The target was 3-hydroxyacyl-ACP dehydratase from Holophagaceae.

Target sequence: MPFPGELRAKAGDPGTFALQVEENHPAFEGHFPHEPILSGLIQVDWAIRLGREVFACPGTFQGLEHLKFQAPIRPEEPLELDLTWDAAAGHLEFCYSGREGRKSQGIAVFRPTP

Starting minibinder sequence: RPLDPNDPEDRKIIREGMREALQKLVDILSRGESEESQRQIRELEEKYAPYTELDVLYGTDEFKVRLQ

This is the structural model for those sequences.
């Protein structure tokens, strides 16, 4: 799934991104019949792919911890994605937030490759 | 019948469906990013859409999902 067209790193905060998912984005095709909502699977995929671009996140991906979806992400909503890399733990923490608060959060866990 | 997120038994089904989708996502992501992994994620989305929609709208608890 391609990243949204509105995606940019915040100056001075290399792990913080401003984004908006355009209404015609492929992520909303068939998702969902009553209203377009960004799937939790795509939220995780984008967070990990972007975290690896920013921090490399060396090691083998092992799983997800503390993953929670608290509110739906809708098209054209101004969002912030906050990424934090704890190299000692191998944890990529991610948090999606909107104007009214947190949308989702989780930790991607990596184990160093021998 | 359609799943009812206000029914406690149906919420268990929704949560387990989402956990299964997340387990498959973890398996896909563990093999690295490629055109194949992105195709598999799109197929996963289509298959698990009923659960991923309802959990995002009505989910309240955390998931922990590890590579098996």
């Amino acid at each position: 799934m391609p990243f949204p067209g509105e995606l940019r790193a915040k100056a001075g905060d290399p792990g913080t991104f401003a984004l908006q998912v355009e209404e015609n984005h492929p992520a909303f095709e068939g998702h969902f019949p009553h209203e377009p909502i960004l799937s939790g699977l795509i939220q995780v995929d984008w967070a990990i792919r972007l975290g690896r671009e920013v921090f490399a996140c060396p090691g083998t991906f092992q799983g997800l911890e503390h993953l929670k979806f608290q509110a739906p992400i809708r098209p054209e909503e101004p969002l912030e994605l906050d990424l934090t890399w704890d190299a000692a733990a191998g944890h990529l923490e991610f948090c999606y937030s909107g104007r009214e608060g947190r949308k989702s959060q989780g930790i991607a866990v990596f184990r160093p490759t021998p | 019948r359609p799943l009812d997120p206000n029914d406690p038994e149906d919420r268990k089904i929704i949560r387990e469906g989402m956990r299964e989708a997340l387990q498959k996502l973890v398996d896909i992501l563990s093999r690295g990013e490629s055109e194949e992994s992105q195709r598999q994620i799109r197929e996963l989305e289509e298959k698990y859409a009923p659960y991923t929609e309802l959990d995002v709208l009505y989910g309240t608890d955390e998931f922990k999902v590890r590579l098996q």

All structures and changes in binding were predicted and scored by computer, not measured in the lab.

## Candidate 1

A49E+E53F was predicted to be neutral, so the starting design remained the baseline. Both positions, in the binder's second helix, already touched target F32. The glutamate also reached target P33 and the phenylalanine target I37, but wider coverage of these loop residues brought no gain.

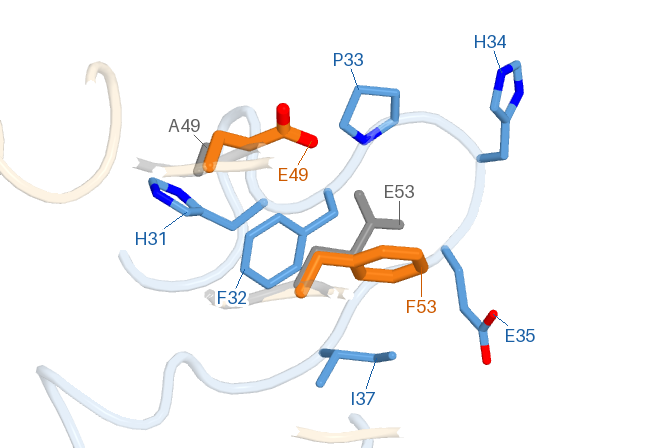
A49E+E53F near target F32, P33 and I37, with old side chains gray, new ones orange and target residues blue. In every panel, a dashed line is a polar contact in that particular model; only those that persist from model to model count as bonds in the text.

## Candidate 2

V26A+E62L was predicted to weaken binding. In the first helix, alanine kept valine's contact with target F61 but fell short of G63 and L64. At binder loop position 62, leucine still lay against target H66 and K68 but could not hydrogen-bond to H66. Either loss could have been responsible.

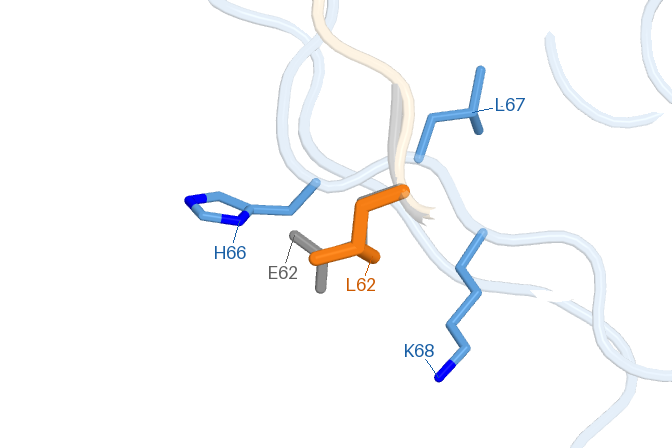
E62L beside target H66, L67 and K68.

## Candidate 3

L44Y+E46D, in the second helix, was inferior by the score. Tyrosine gave up leucine's contact with target L41, while aspartate added a hydrogen bond to target H31. The lost hydrophobic packing seemed the likelier cause.

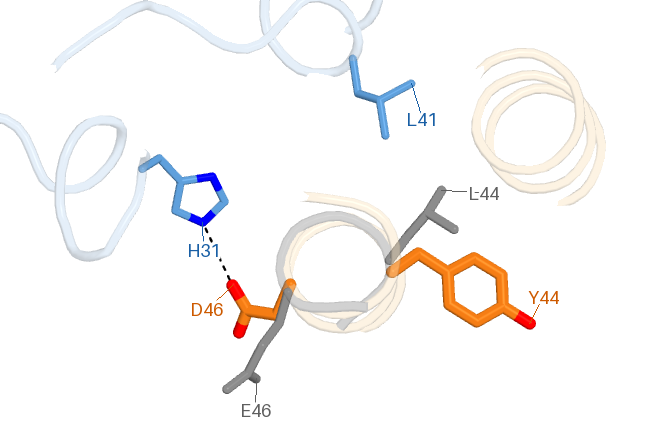
L44Y+E46D with target H31 and L41.

## Candidate 4

Q38Y was expected to make little difference. The glutamine, in the second helix, had hydrogen-bonded to target D45, R49 and the backbone of M1, whereas tyrosine simply rested against R49. Those bonds may have been worth little, as is common when water competes for them.

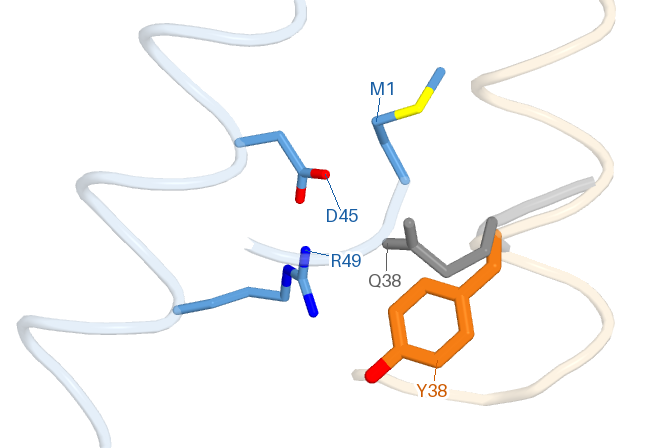
Q38Y among target M1, D45 and R49.

## Candidate 5

The first-helix replacement A21K was expected to hurt. Lysine touched target L41 as alanine had, but binder L22 and T52 both lost contact with it. A long, charged side chain probably disturbed the packing around this hydrophobic residue.

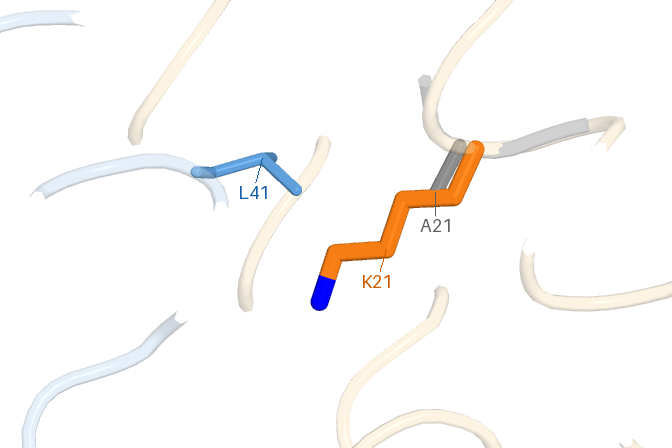
A21K next to target L41.

## Candidate 6

M18N+E33D was predicted to be deleterious. Methionine in the first helix had packed against target F69, which the polar asparagine only grazed. In the following binder loop, the shorter aspartate still touched target R49 but lost the salt bridge. The two effects could not be separated.

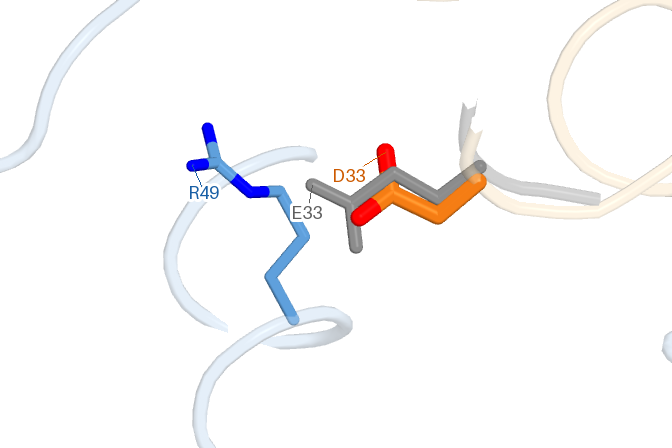
E33D facing target R49.

## Candidate 7

L44K+E62D was predicted to weaken binding greatly. The complex could not be modelled reliably, so the new contacts were unknown. In the baseline, L44 had packed against target L41 and E62 had hydrogen-bonded to target H66. Placing a charge against the target's leucine was one plausible cause.

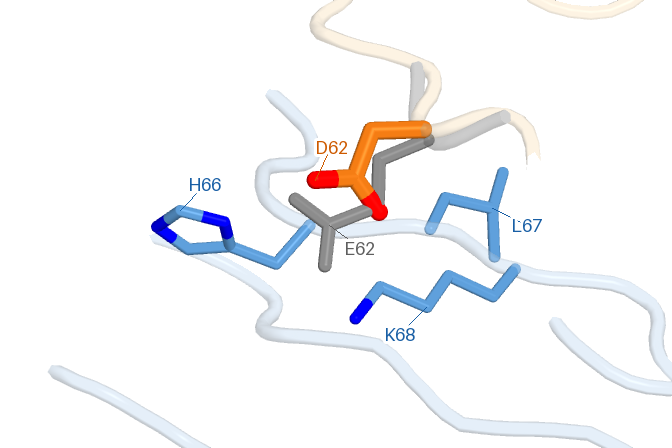
E62D with target H66, L67 and K68.

## Candidate 8

V26W was far inferior by the score. Valine had fitted against target strand residues F61, G63 and L64, and with tryptophan no dependable binding arrangement emerged. The large ring probably had no room where the first helix met this strand.

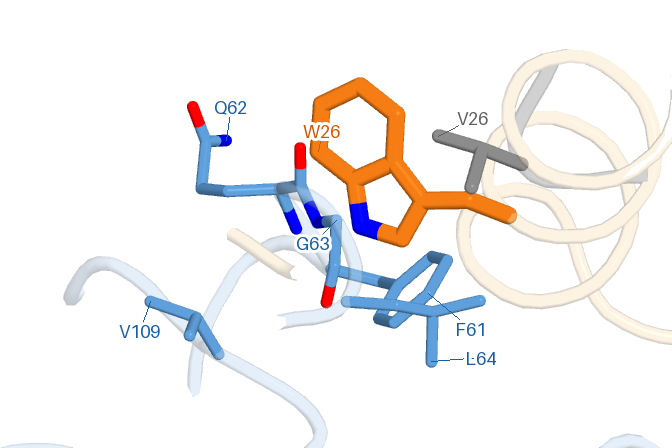
V26W laid onto the baseline's pose, near target F61, G63 and L64.

## Candidate 9

With A21E+E53V, binding was predicted to weaken. Valine kept the contact with target F32 and added I37. Glutamate still touched target L41, but binder L22 and T52 lost their hold on it, just as with A21K. The repetition suggested that position 21 suited neither long, charged side chain.

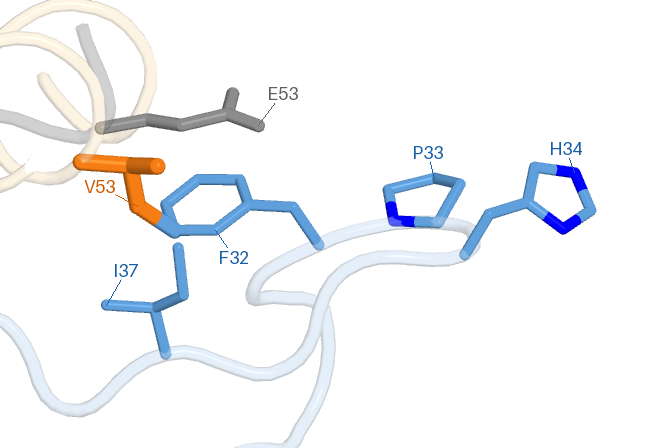
E53V near target F32, P33 and I37.

## Candidate 10

L29W+E45Y was expected to hurt. In the first helix, tryptophan extended beyond target F61 to I48 and R49 and hydrogen-bonded to D45, while binder Q38 lost its bonds to target M1 and D45. In the second helix, tyrosine traded hydrogen bonds with target H31 and S39 for one to the backbone of A27, and lost contact with L41. The bulky rings may have disrupted more than they added.

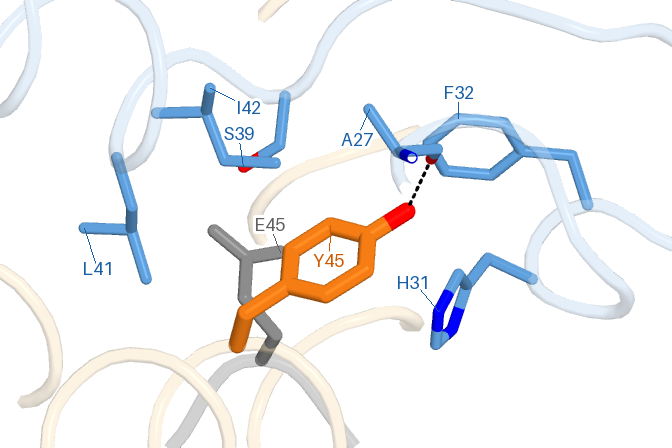
E45Y amid target A27, H31, S39, L41 and I42.

## Candidate 11

On its own, E46D was predicted to be neutral. Glutamate had made no lasting contact, and aspartate only brushed target H31. This pointed to L44Y as the damaging replacement in candidate 3.

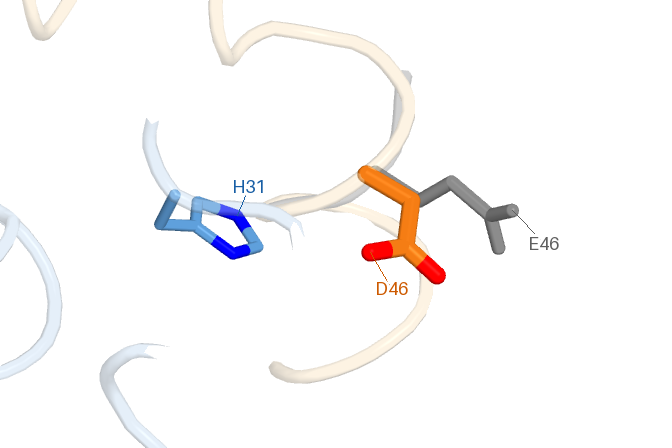
E46D near target H31.

## Candidate 12

M18F+K64W scored about level with the baseline. Phenylalanine preserved the packing against target F69 and added L41, suggesting that another hydrophobic residue could stand in for methionine. On the binder's strand, tryptophan touched target H66 as well as E65, without evident benefit.

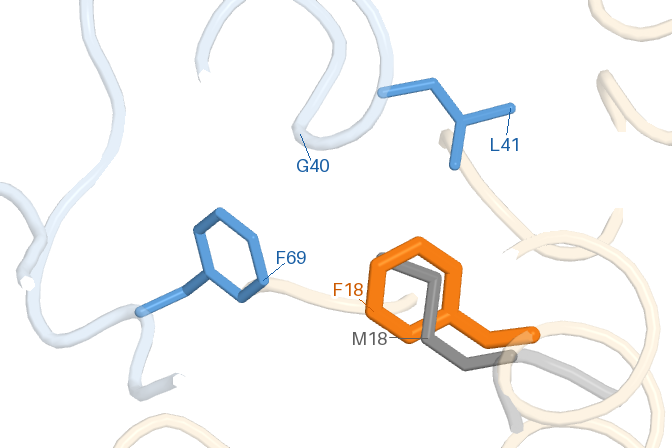
M18F beside target G40, L41 and F69.

## Candidate 13

R15H+T60S was predicted to strengthen binding and became the baseline. Position 15, in the first helix, had no stable target contact before or after. In the loop preceding the binder's strand, threonine's backbone hydrogen bond to target K68 gave way to serine's bonds with the backbone of target F69, including a backbone-to-backbone pairing. The smaller residue may have seated the loop better against the target's strand, though it was never tested without R15H.

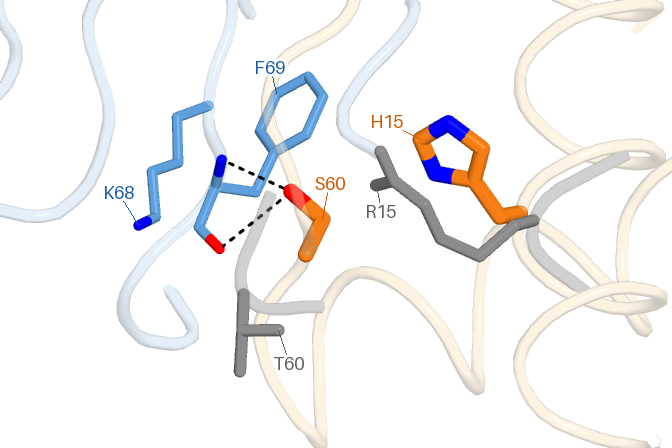
R15H+T60S, shown with target K68 and F69.

## Candidate 14

E45L+K64L was expected neither to help nor to hurt, and was not kept. Leucine 45 packed against target H31, L41 and I42, as glutamate did in the new baseline, and leucine 64 retained the contact with target E65. Packing seemed to matter more than charge at these positions.

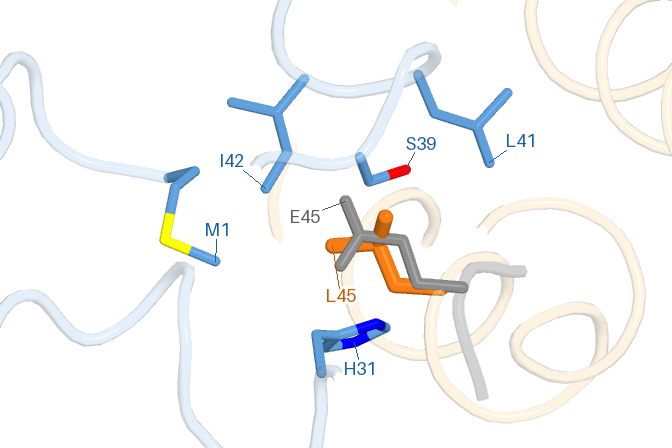
E45L among target H31, L41 and I42.

## Candidate 15

D55V was superior by the score and was carried forward. Aspartate, late in the second helix, had scarcely reached target F69, whereas valine packed against it. Neighbouring binder V56 also shifted from target P72 to I37. This single replacement earned the credit, probably because a nonpolar side chain suited the aromatic ring better than a carboxylate, which prefers water.

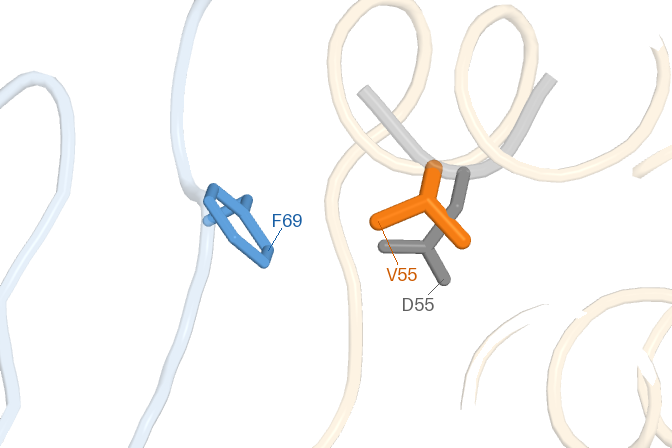
D55V next to target F69.

## Candidate 16

Q38R left predicted binding about the same and was set aside. Arginine lost glutamine's hydrogen bond to the backbone of target M1 and hardly touched that residue. As with Q38Y, the position appeared tolerant.

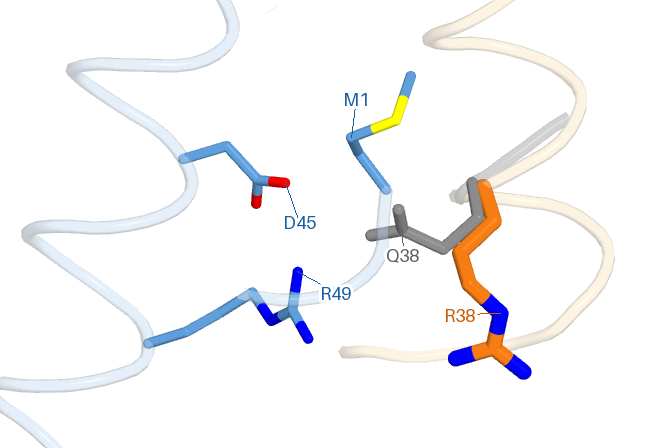
Q38R near target M1, D45 and R49.

## Candidate 17

A49S+T52I, in the second helix, was predicted to be beneficial and joined the baseline. Serine only skimmed target H31 and F32, where alanine had packed against F32. Threonine had touched target L41, while isoleucine spanned F32, S39 and L41. This larger hydrophobic bridge was the likelier source of the gain, although neither replacement was tried alone.

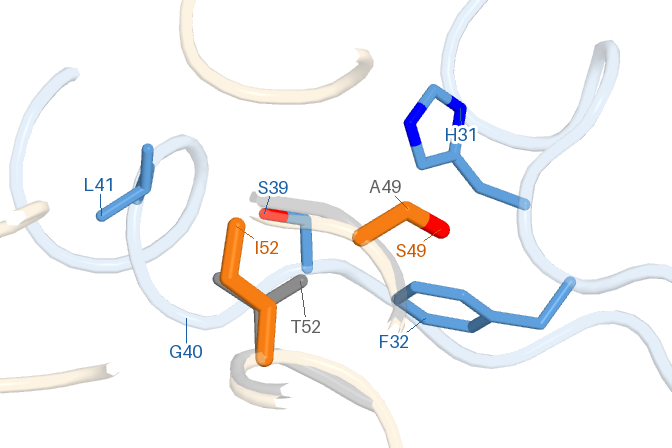
A49S+T52I with target H31, F32, S39 and L41.

## Candidate 18

V55I+E62D was predicted to be neutral, leaving the baseline unchanged. Isoleucine covered target F69 as valine had. Aspartate stayed against target H66 but lost the hydrogen bond to it and the contact with K68. That tolerance made L44K the main suspect in candidate 7, although the background differed.

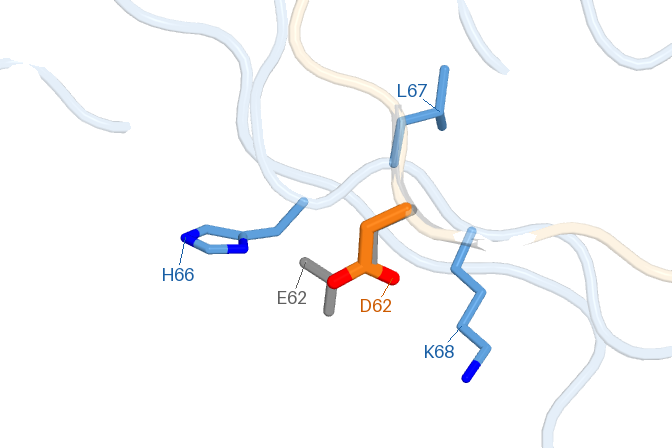
E62D alongside target H66, L67 and K68.

## Candidate 19

By the score, L29I+E62Y was on a par with the baseline, and it was not adopted. Isoleucine kept the contact with target F61 and added I48. Tyrosine lay against target H66 and K68 without glutamate's hydrogen bond. That bond again looked dispensable, which cast suspicion on V26A in candidate 2.

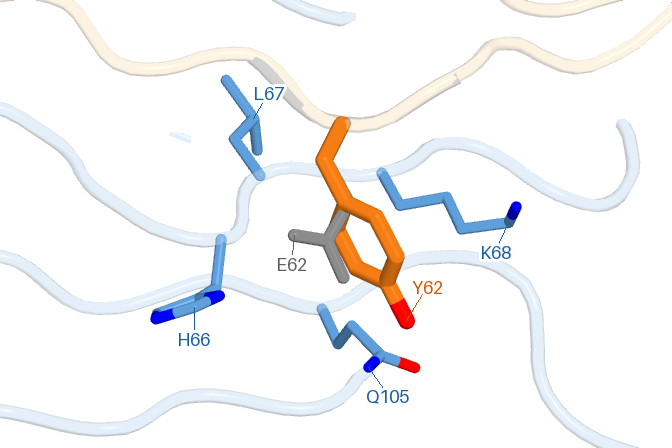
E62Y near target H66, K68 and Q105.

## The resulting design

The best design was candidate 17, which carried R15H+A49S+T52I+D55V+T60S and was far superior to the start by the score.

Final sequence: RPLDPNDPEDRKIIHEGMREALQKLVDILSRGESEESQRQIRELEEKYSPYIELVVLYGSDEFKVRLQ

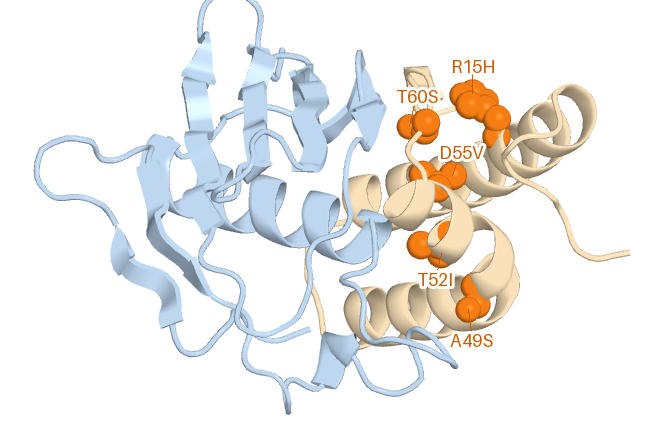
The whole final complex, with the target pale blue, the binder pale orange and side chains that differ from the start as orange spheres.

The predictions favored compact hydrophobic side chains around target L41, F69 and F32. Binder L25, L44 and I52 enclosed target L41, with I52 also reaching F32, while binder M18, V55, V56 and F63 covered target F69. Valine in place of aspartate at 55 was the one gain traced to a single replacement. Of the residues tried, alanine suited position 21 and valine position 26.

The favored design also paired its backbone with the target's, through binder S60, F63, V65 and L67 along target Q62 to F69, and kept the salt bridge from binder E33 to target R49. Binder positions 38, 46 and 64 accepted other side chains without gain, as did 62 in some combinations.

The predictions argued against long, charged residues at 21, a bulky ring at 26 and, less directly, alanine at 26 or tyrosine or lysine at 44. Added aromatic bulk never improved predicted binding, even where it touched more of the target.